# A minibinder against a Bacteroidota DUF2262 protein

A phenylalanine on one of the target's strands lay under the binder's second helix, with a leucine and a proline nearby and charged residues farther out. The target was a DUF2262 domain-containing protein from Bacteroidota, possibly just one domain of it, and the binder was a 77-residue helical minibinder.

Target sequence: MDLFDSEKKERTILDLFTYDLTTFFYGDYEEVDSKETEETFMIVYEKNLPWTELNSFDTVQFRVFFDKHNITGSNPINVKLLSKETIVDIDNVKSVIEQVYELYGKDDEEKAEWSNQDKIDFLRKDLKRIWTIEKGESFVTLYYNDDENFVLNILFLNNLIKHTGKYLDIK

Starting binder: GIYPRMVENTLKQELAKVQKAKAEANGSPESKKAVFFATSRFYLIVGVYKFLAEDFPKDKEELDRIFKEQIDKAKAL

Folding the sequences together gives this model.
Amino acid sequence: MDLFDSEKKERTILDLFTYDLTTFFYGDYEEVDSKETEETFMIVYEKNLPWTELNSFDTVQFRVFFDKHNITGSNPINVKLLSKETIVDIDNVKSVIEQVYELYGKDDEEKAEWSNQDKIDFLRKDLKRIWTIEKGESFVTLYYNDDENFVLNILFLNNLIKHTGKYLDIK
Amino acid sequence: GIYPRMVENTLKQELAKVQKAKAEANGSPESKKAVFFATSRFYLIVGVYKFLAEDFPKDKEELDRIFKEQIDKAKAL
Repeated sequence: MDLFDSEKKERTILDLFTYDLTTFFYGDYEEVDSKETEETFMIVYEKNLPWTELNSFDTVQFRVFFDKHNITGSNPINVKLLSKETIVDIDNVKSVIEQVYELYGKDDEEKAEWSNQDKIDFLRKDLKRIWTIEKGESFVTLYYNDDENFVLNILFLNNLIKHTGKYLDIK
Repeated sequence: GIYPRMVENTLKQELAKVQKAKAEANGSPESKKAVFFATSRFYLIVGVYKFLAEDFPKDKEELDRIFKEQIDKAKAL
């Protein structure tokens, strides 16, 4: 069971950092893209969240990065939560900021908890918050993309994908 | 900007690991593996941030300059 198959409607930032994210291979994710650079191969897996009318994020993507030489034994994973069609709930954005602050402290611009300036930035579709975590092993980014979708982006640079046989059919 | 600075610092840290591995290399199979591992990881992380740059289009030009600079430094090692 992956993190996003729970009937629990609320998910925490701590869950994203503590749950075995490779369990997404056993979920009903669709491979929606694959891309290659000179250095890296990436596969994008996507799922619509089944309870979206009560959630600010209606889409989850797992972006898995592969060393083209398969030498490092490490597969960075980018978890991206998107609000494509739902209305972003400002209280959920505040909750995310408060949770990251409680776990990891001030962001990279030395901003602390949710502030009136964050509210102004959110309403102007200008909000951006970035945390560098554990000396660059993980990153949390909140921002609006070019389509004005609100995004919670978490990058794990030192995540290993364990092969279990159960996901040999990953598209 | 703050995001390109974060990316630059991360790439500098990974490149420093490559430099250290090369400085400590002595021709042994273990040291050769350490250099190869550090180098491969540096390029993997460059690739990660190249993909993520699509999410930060206002920073793309600065990010591309950072990628080129760090890659050029890596090739010079």

All structures and binding effects were computed, and none was measured. Each mutant was made from the best design so far, called the template, and compared with it. Swaps are always in the binder.

## Helix 2 and the target's strands

K50Y replaced a helix 2 lysine that formed a salt bridge with target E39. The prediction was an improvement, and this mutant became the template. Y50 lay against target T37, while binder I2, S40 and L52 gained contacts. Better seating overall may have outweighed the lost charge pair.

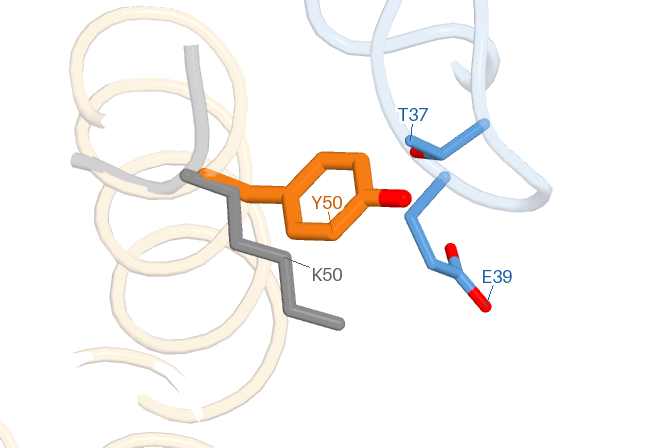
K50Y beside target T37 and E39, with the old side chain gray, the new one orange and target residues blue. Here and below, any dashes link polar atoms that lie close in one sampled model; some don't hold up in repeat predictions, and the text doesn't count them.

L44Q+F51Y+L52Y changed three hydrophobic residues. L44 had touched target D67, T72 and P76, F51 a patch including K35, M42 and F65, and L52 both F65 and L155. Predicted binding was far weaker, and the template stayed. The binder could not be placed reliably. Added polarity and bulk may have disrupted the fit, but no single swap could be blamed.

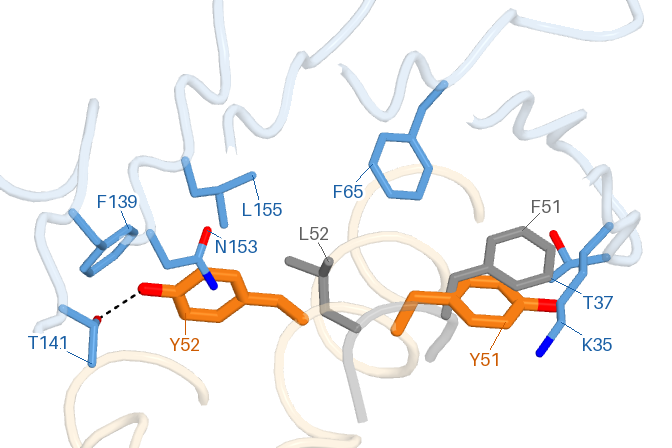
F51Y+L52Y with target K35, F65 and L155 among the surrounding residues.

D55V removed an aspartate that paired with target R63 and K80. It was predicted to make the binder bind worse and was dropped. V55 rested against target Y143, which apparently did not compensate for the lost salt bridges.

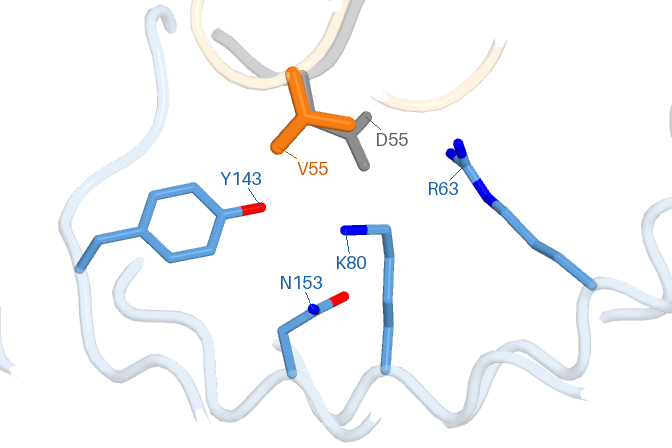
D55V near target R63, K80 and Y143.

## Helix 1 and the hydrophobic centre

M6Y replaced a helix 1 methionine lying against target F139. The result was a computed regression, so M6 stayed. Y6 touched target D108 and T132 instead, while binder T10 lost F139 and binder I2 lost I130. The rigid ring probably fitted less well than a flexible aliphatic chain.

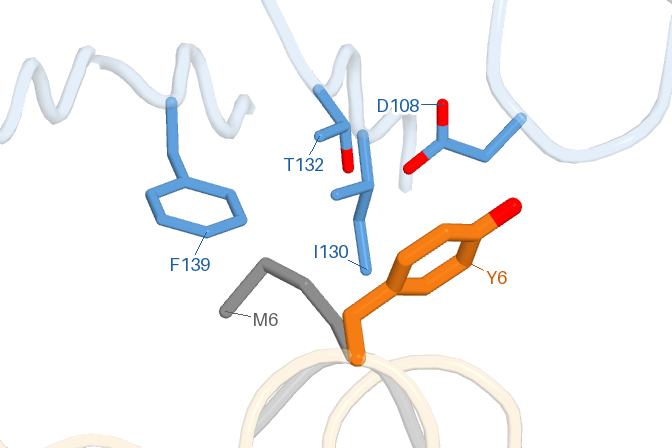
M6Y among target D108, I130, T132 and F139.

F36E+F51I+L52V altered helix 2 where F36 met target I71, F51 covered the patch around M42 and F65, and L52 touched F65 and L155. Modelled binding was stronger, and all three swaps entered the template. E36 still met I71, I51 kept K35, T37, M42 and F65, and V52 only grazed the target. Binder L44 gained a backbone hydrogen bond to target T40. Smaller side chains may have let the helix settle, though their contributions were not separated.

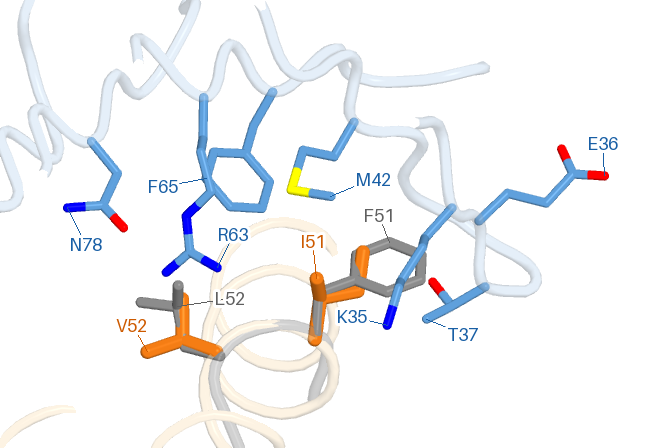
F51I+L52V with target K35, T37, M42, R63 and F65.

Y49F removed the hydroxyl from a helix 2 ring that touched target L155. The binder was predicted to bind better, and the swap was carried forward. F49 kept L155 and also reached target F139, although binder Y50 slipped away from T37. A plain ring likely suited these nonpolar neighbours better.

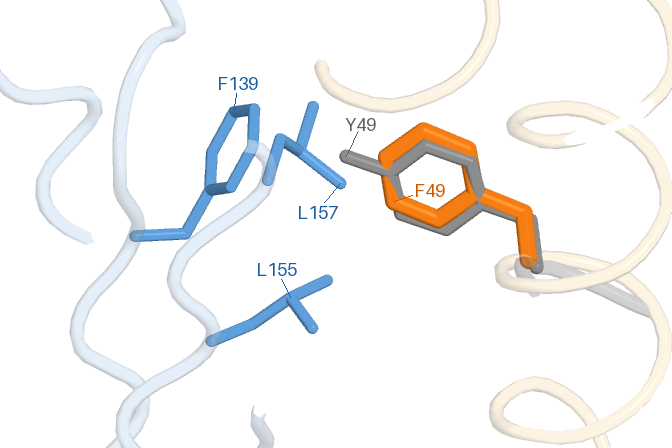
Y49F beside target F139, L155 and L157.

I51S shortened the side chain that covered target K35, T37, M42 and F65. It was a predicted step down from the template and was discarded. S51 retained only F65, so serine was probably too small and polar to cover the patch.

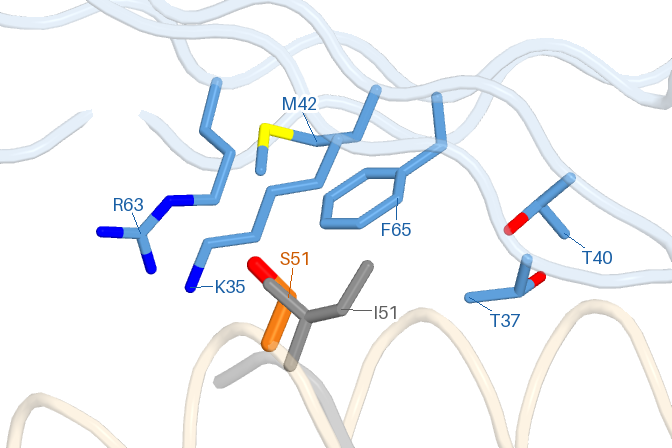
I51S with target K35, T37, M42 and F65.

## The polar rim

E54D shortened a helix 2 glutamate that lay along target K35 and formed a salt bridge with it. Expected binding was about the same, and E54 stayed. D54 kept the salt bridge, suggesting that either length of acid would serve.

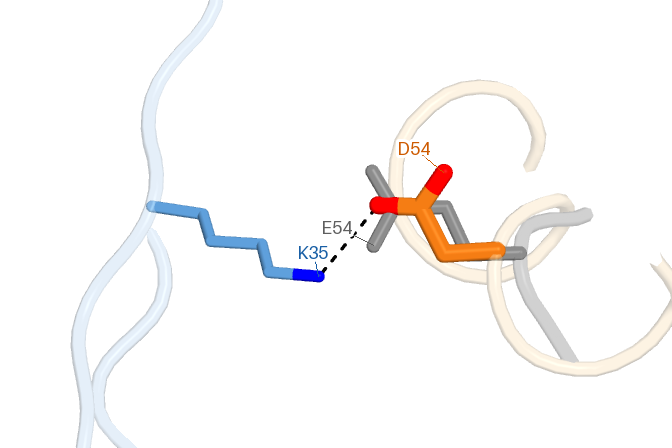
E54D opposite target K35.

Q13G removed a helix 1 side chain that only brushed target K135. It made no clear difference to predicted binding and was not kept. G13 had no lasting target contact, but there had apparently been little to lose.

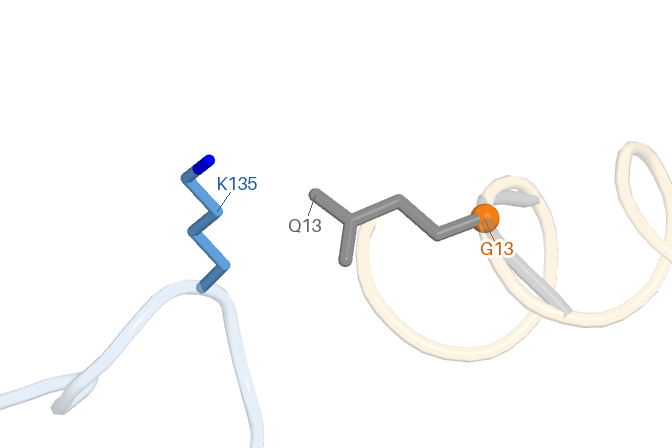
Q13G near target K135.

Y43R replaced a helix 2 ring resting against target E39. The mutant was computed to be roughly level with the template, which remained. R43 also lay against E39, but no salt bridge appeared despite the opposite charges, which may explain the lack of gain.

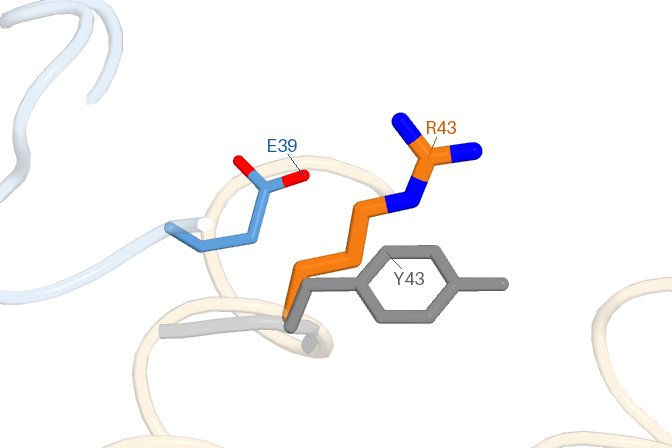
Y43R beside target E39.

## Helix 2 along the target's loops

L44P+I45M+V48A changed residues that touched target D67 and P76 (L44), L157 (I45), and F65, P76 and L155 (V48). Modelled binding was much weaker, and the set was dropped. P44 and M45 kept the old partners, but A48 lost P76. Farther away, binder E36 lost target I71 and binder D55 lost its bridge to R63. Proline may have distorted the helix and alanine left a gap, though neither was tried alone.

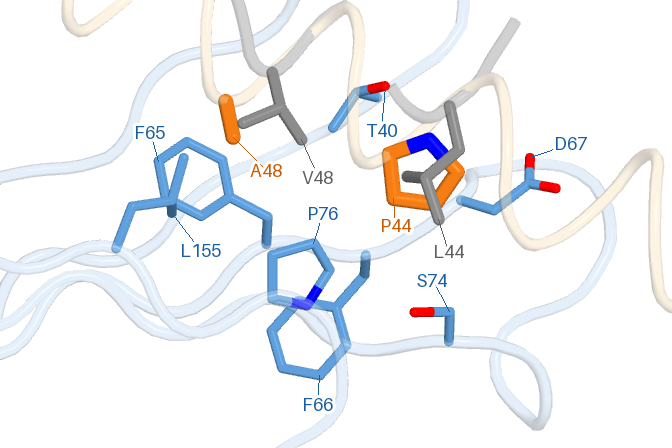
L44P+V48A with target F65, F66, D67, P76 and L155.

R41K replaced a helix 2 arginine that hydrogen-bonded to target N158. The binder was predicted to bind much as before, so R41 stayed. K41 kept that bond, added one to target S74 and touched T72. The extra contacts brought no evident benefit, perhaps because water competes well for such polar groups.

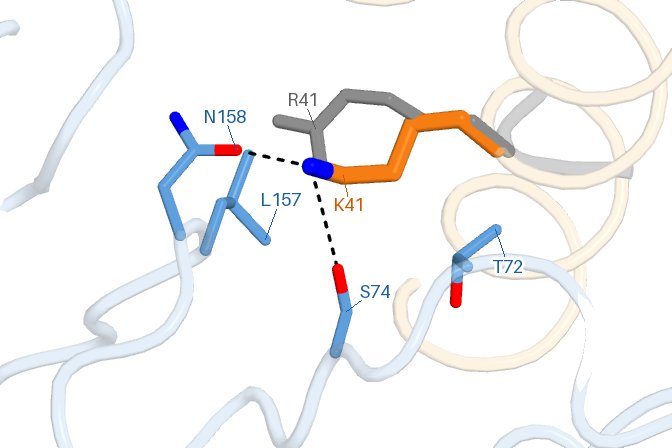
R41K among target T72, S74, L157 and N158.

Y3V+S40Y+D55L changed Y3, which lay on target I130, S40, which met I71, and D55, the partner of R63 and K80. This was a large predicted regression and was not adopted. V3 and L55 made only glancing contacts, Y40 added target H69, and binder D59 lost its bridge to K128. Losing the aspartate plausibly contributed, as with D55V, but the other swaps may have cost something too.

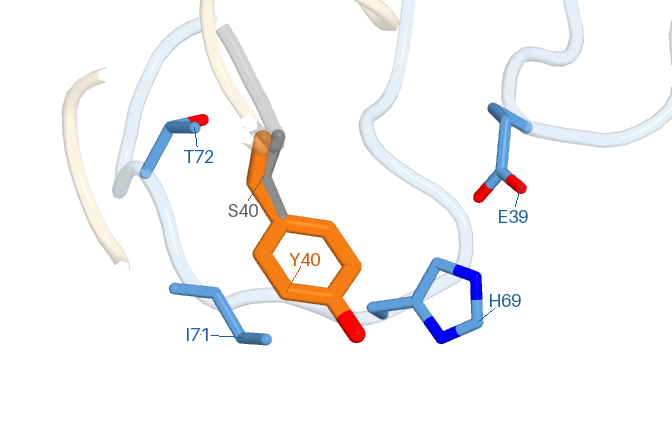
S40Y with target E39, H69, I71 and T72.

E36N+R41A+Y50L replaced E36 at target I71, R41 at N158 and Y50, by then only loosely touching T37. Computed binding was about the same, and the template stood. N36 skimmed I71, A41 skimmed T72 and L50 sat against T37. The N158 hydrogen bond seemed dispensable, unless another swap offset its loss.

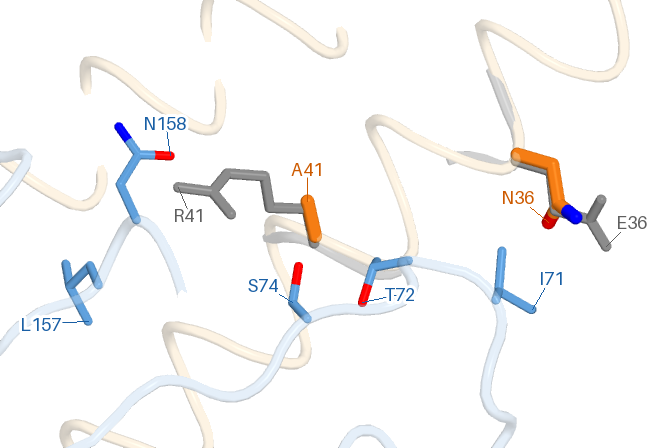
R41A+E36N with target I71, T72 and N158.

M6L+S40R+G47D changed M6 at target F139, S40 at I71 and G47, which lay just within reach of T37 and T40. The set made little difference to predicted binding and was left out. L6 kept F139, R40 formed a salt bridge with target E39, and D47 hydrogen-bonded to T37 and the E39 backbone. Binder I2 and E54 lost some packing, which may have cancelled any gain.

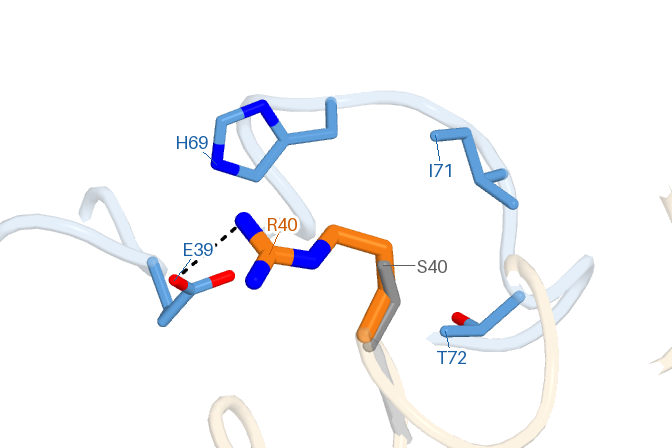
S40R among target E39, H69, I71 and T72.

Y43N+G47Q+V48F altered Y43 at target E39, G47 near T37 and T40, and V48 over F65, P76 and L155. The prediction fell far below the template, which was retained. N43 and Q47 made only faint contacts. F48 spread to target I77, N78 and L157, while binder I51 lost K35 and T37. The large ring may have propped the helix away, though its effect was not isolated.

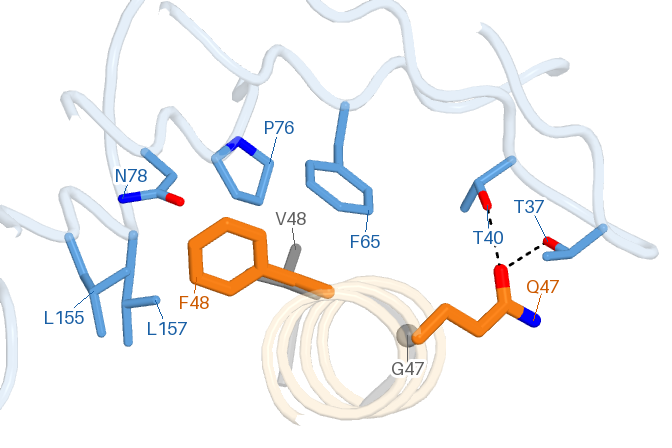
V48F+G47Q with target T37, F65, P76, N78, L155 and L157.

## The whole interface

The best design carried F36E+Y49F+K50Y+F51I+L52V. It was predicted to bind far better than the starting binder, with a confidently modelled interface.

Final binder: GIYPRMVENTLKQELAKVQKAKAEANGSPESKKAVEFATSRFYLIVGVFYIVAEDFPKDKEELDRIFKEQIDKAKAL

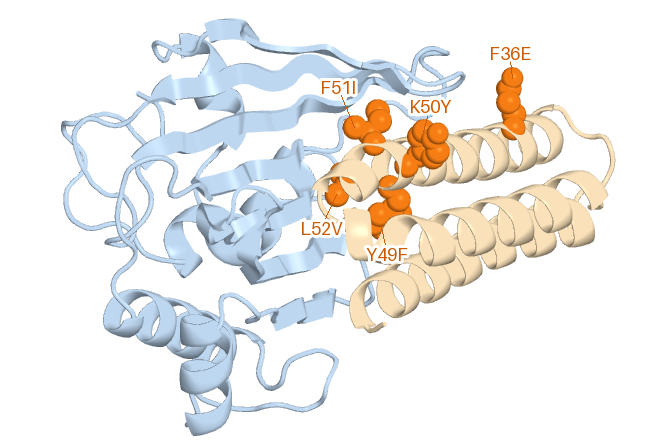
The final complex, with the target pale blue, the binder pale orange and side chains that differ from the start as orange spheres.

The predictions favored a hydrophobic face on helix 2, with binder L44, V48 and I51 covering the target from P76 across F65 to M42, and F49 meeting F139 and L155. Position 49 did better without a hydroxyl, and position 51 needed more nonpolar bulk than serine offered. On helix 1, an aliphatic residue at position 6 suited target F139 better than tyrosine.

The predictions also favored keeping binder D55 opposite target R63 and K80, whereas tyrosine was preferred to the salt-bridging lysine at position 50. Binder positions 13, 41, 43 and 54 tolerated the single swaps tried, and extra polar contacts at the rim brought no clear gain. Hydrophobic replacements for D55 were best avoided. So were proline or glutamine at 44, alanine or phenylalanine at 48, and tyrosines at 51 and 52, although those were seen only in combined swaps.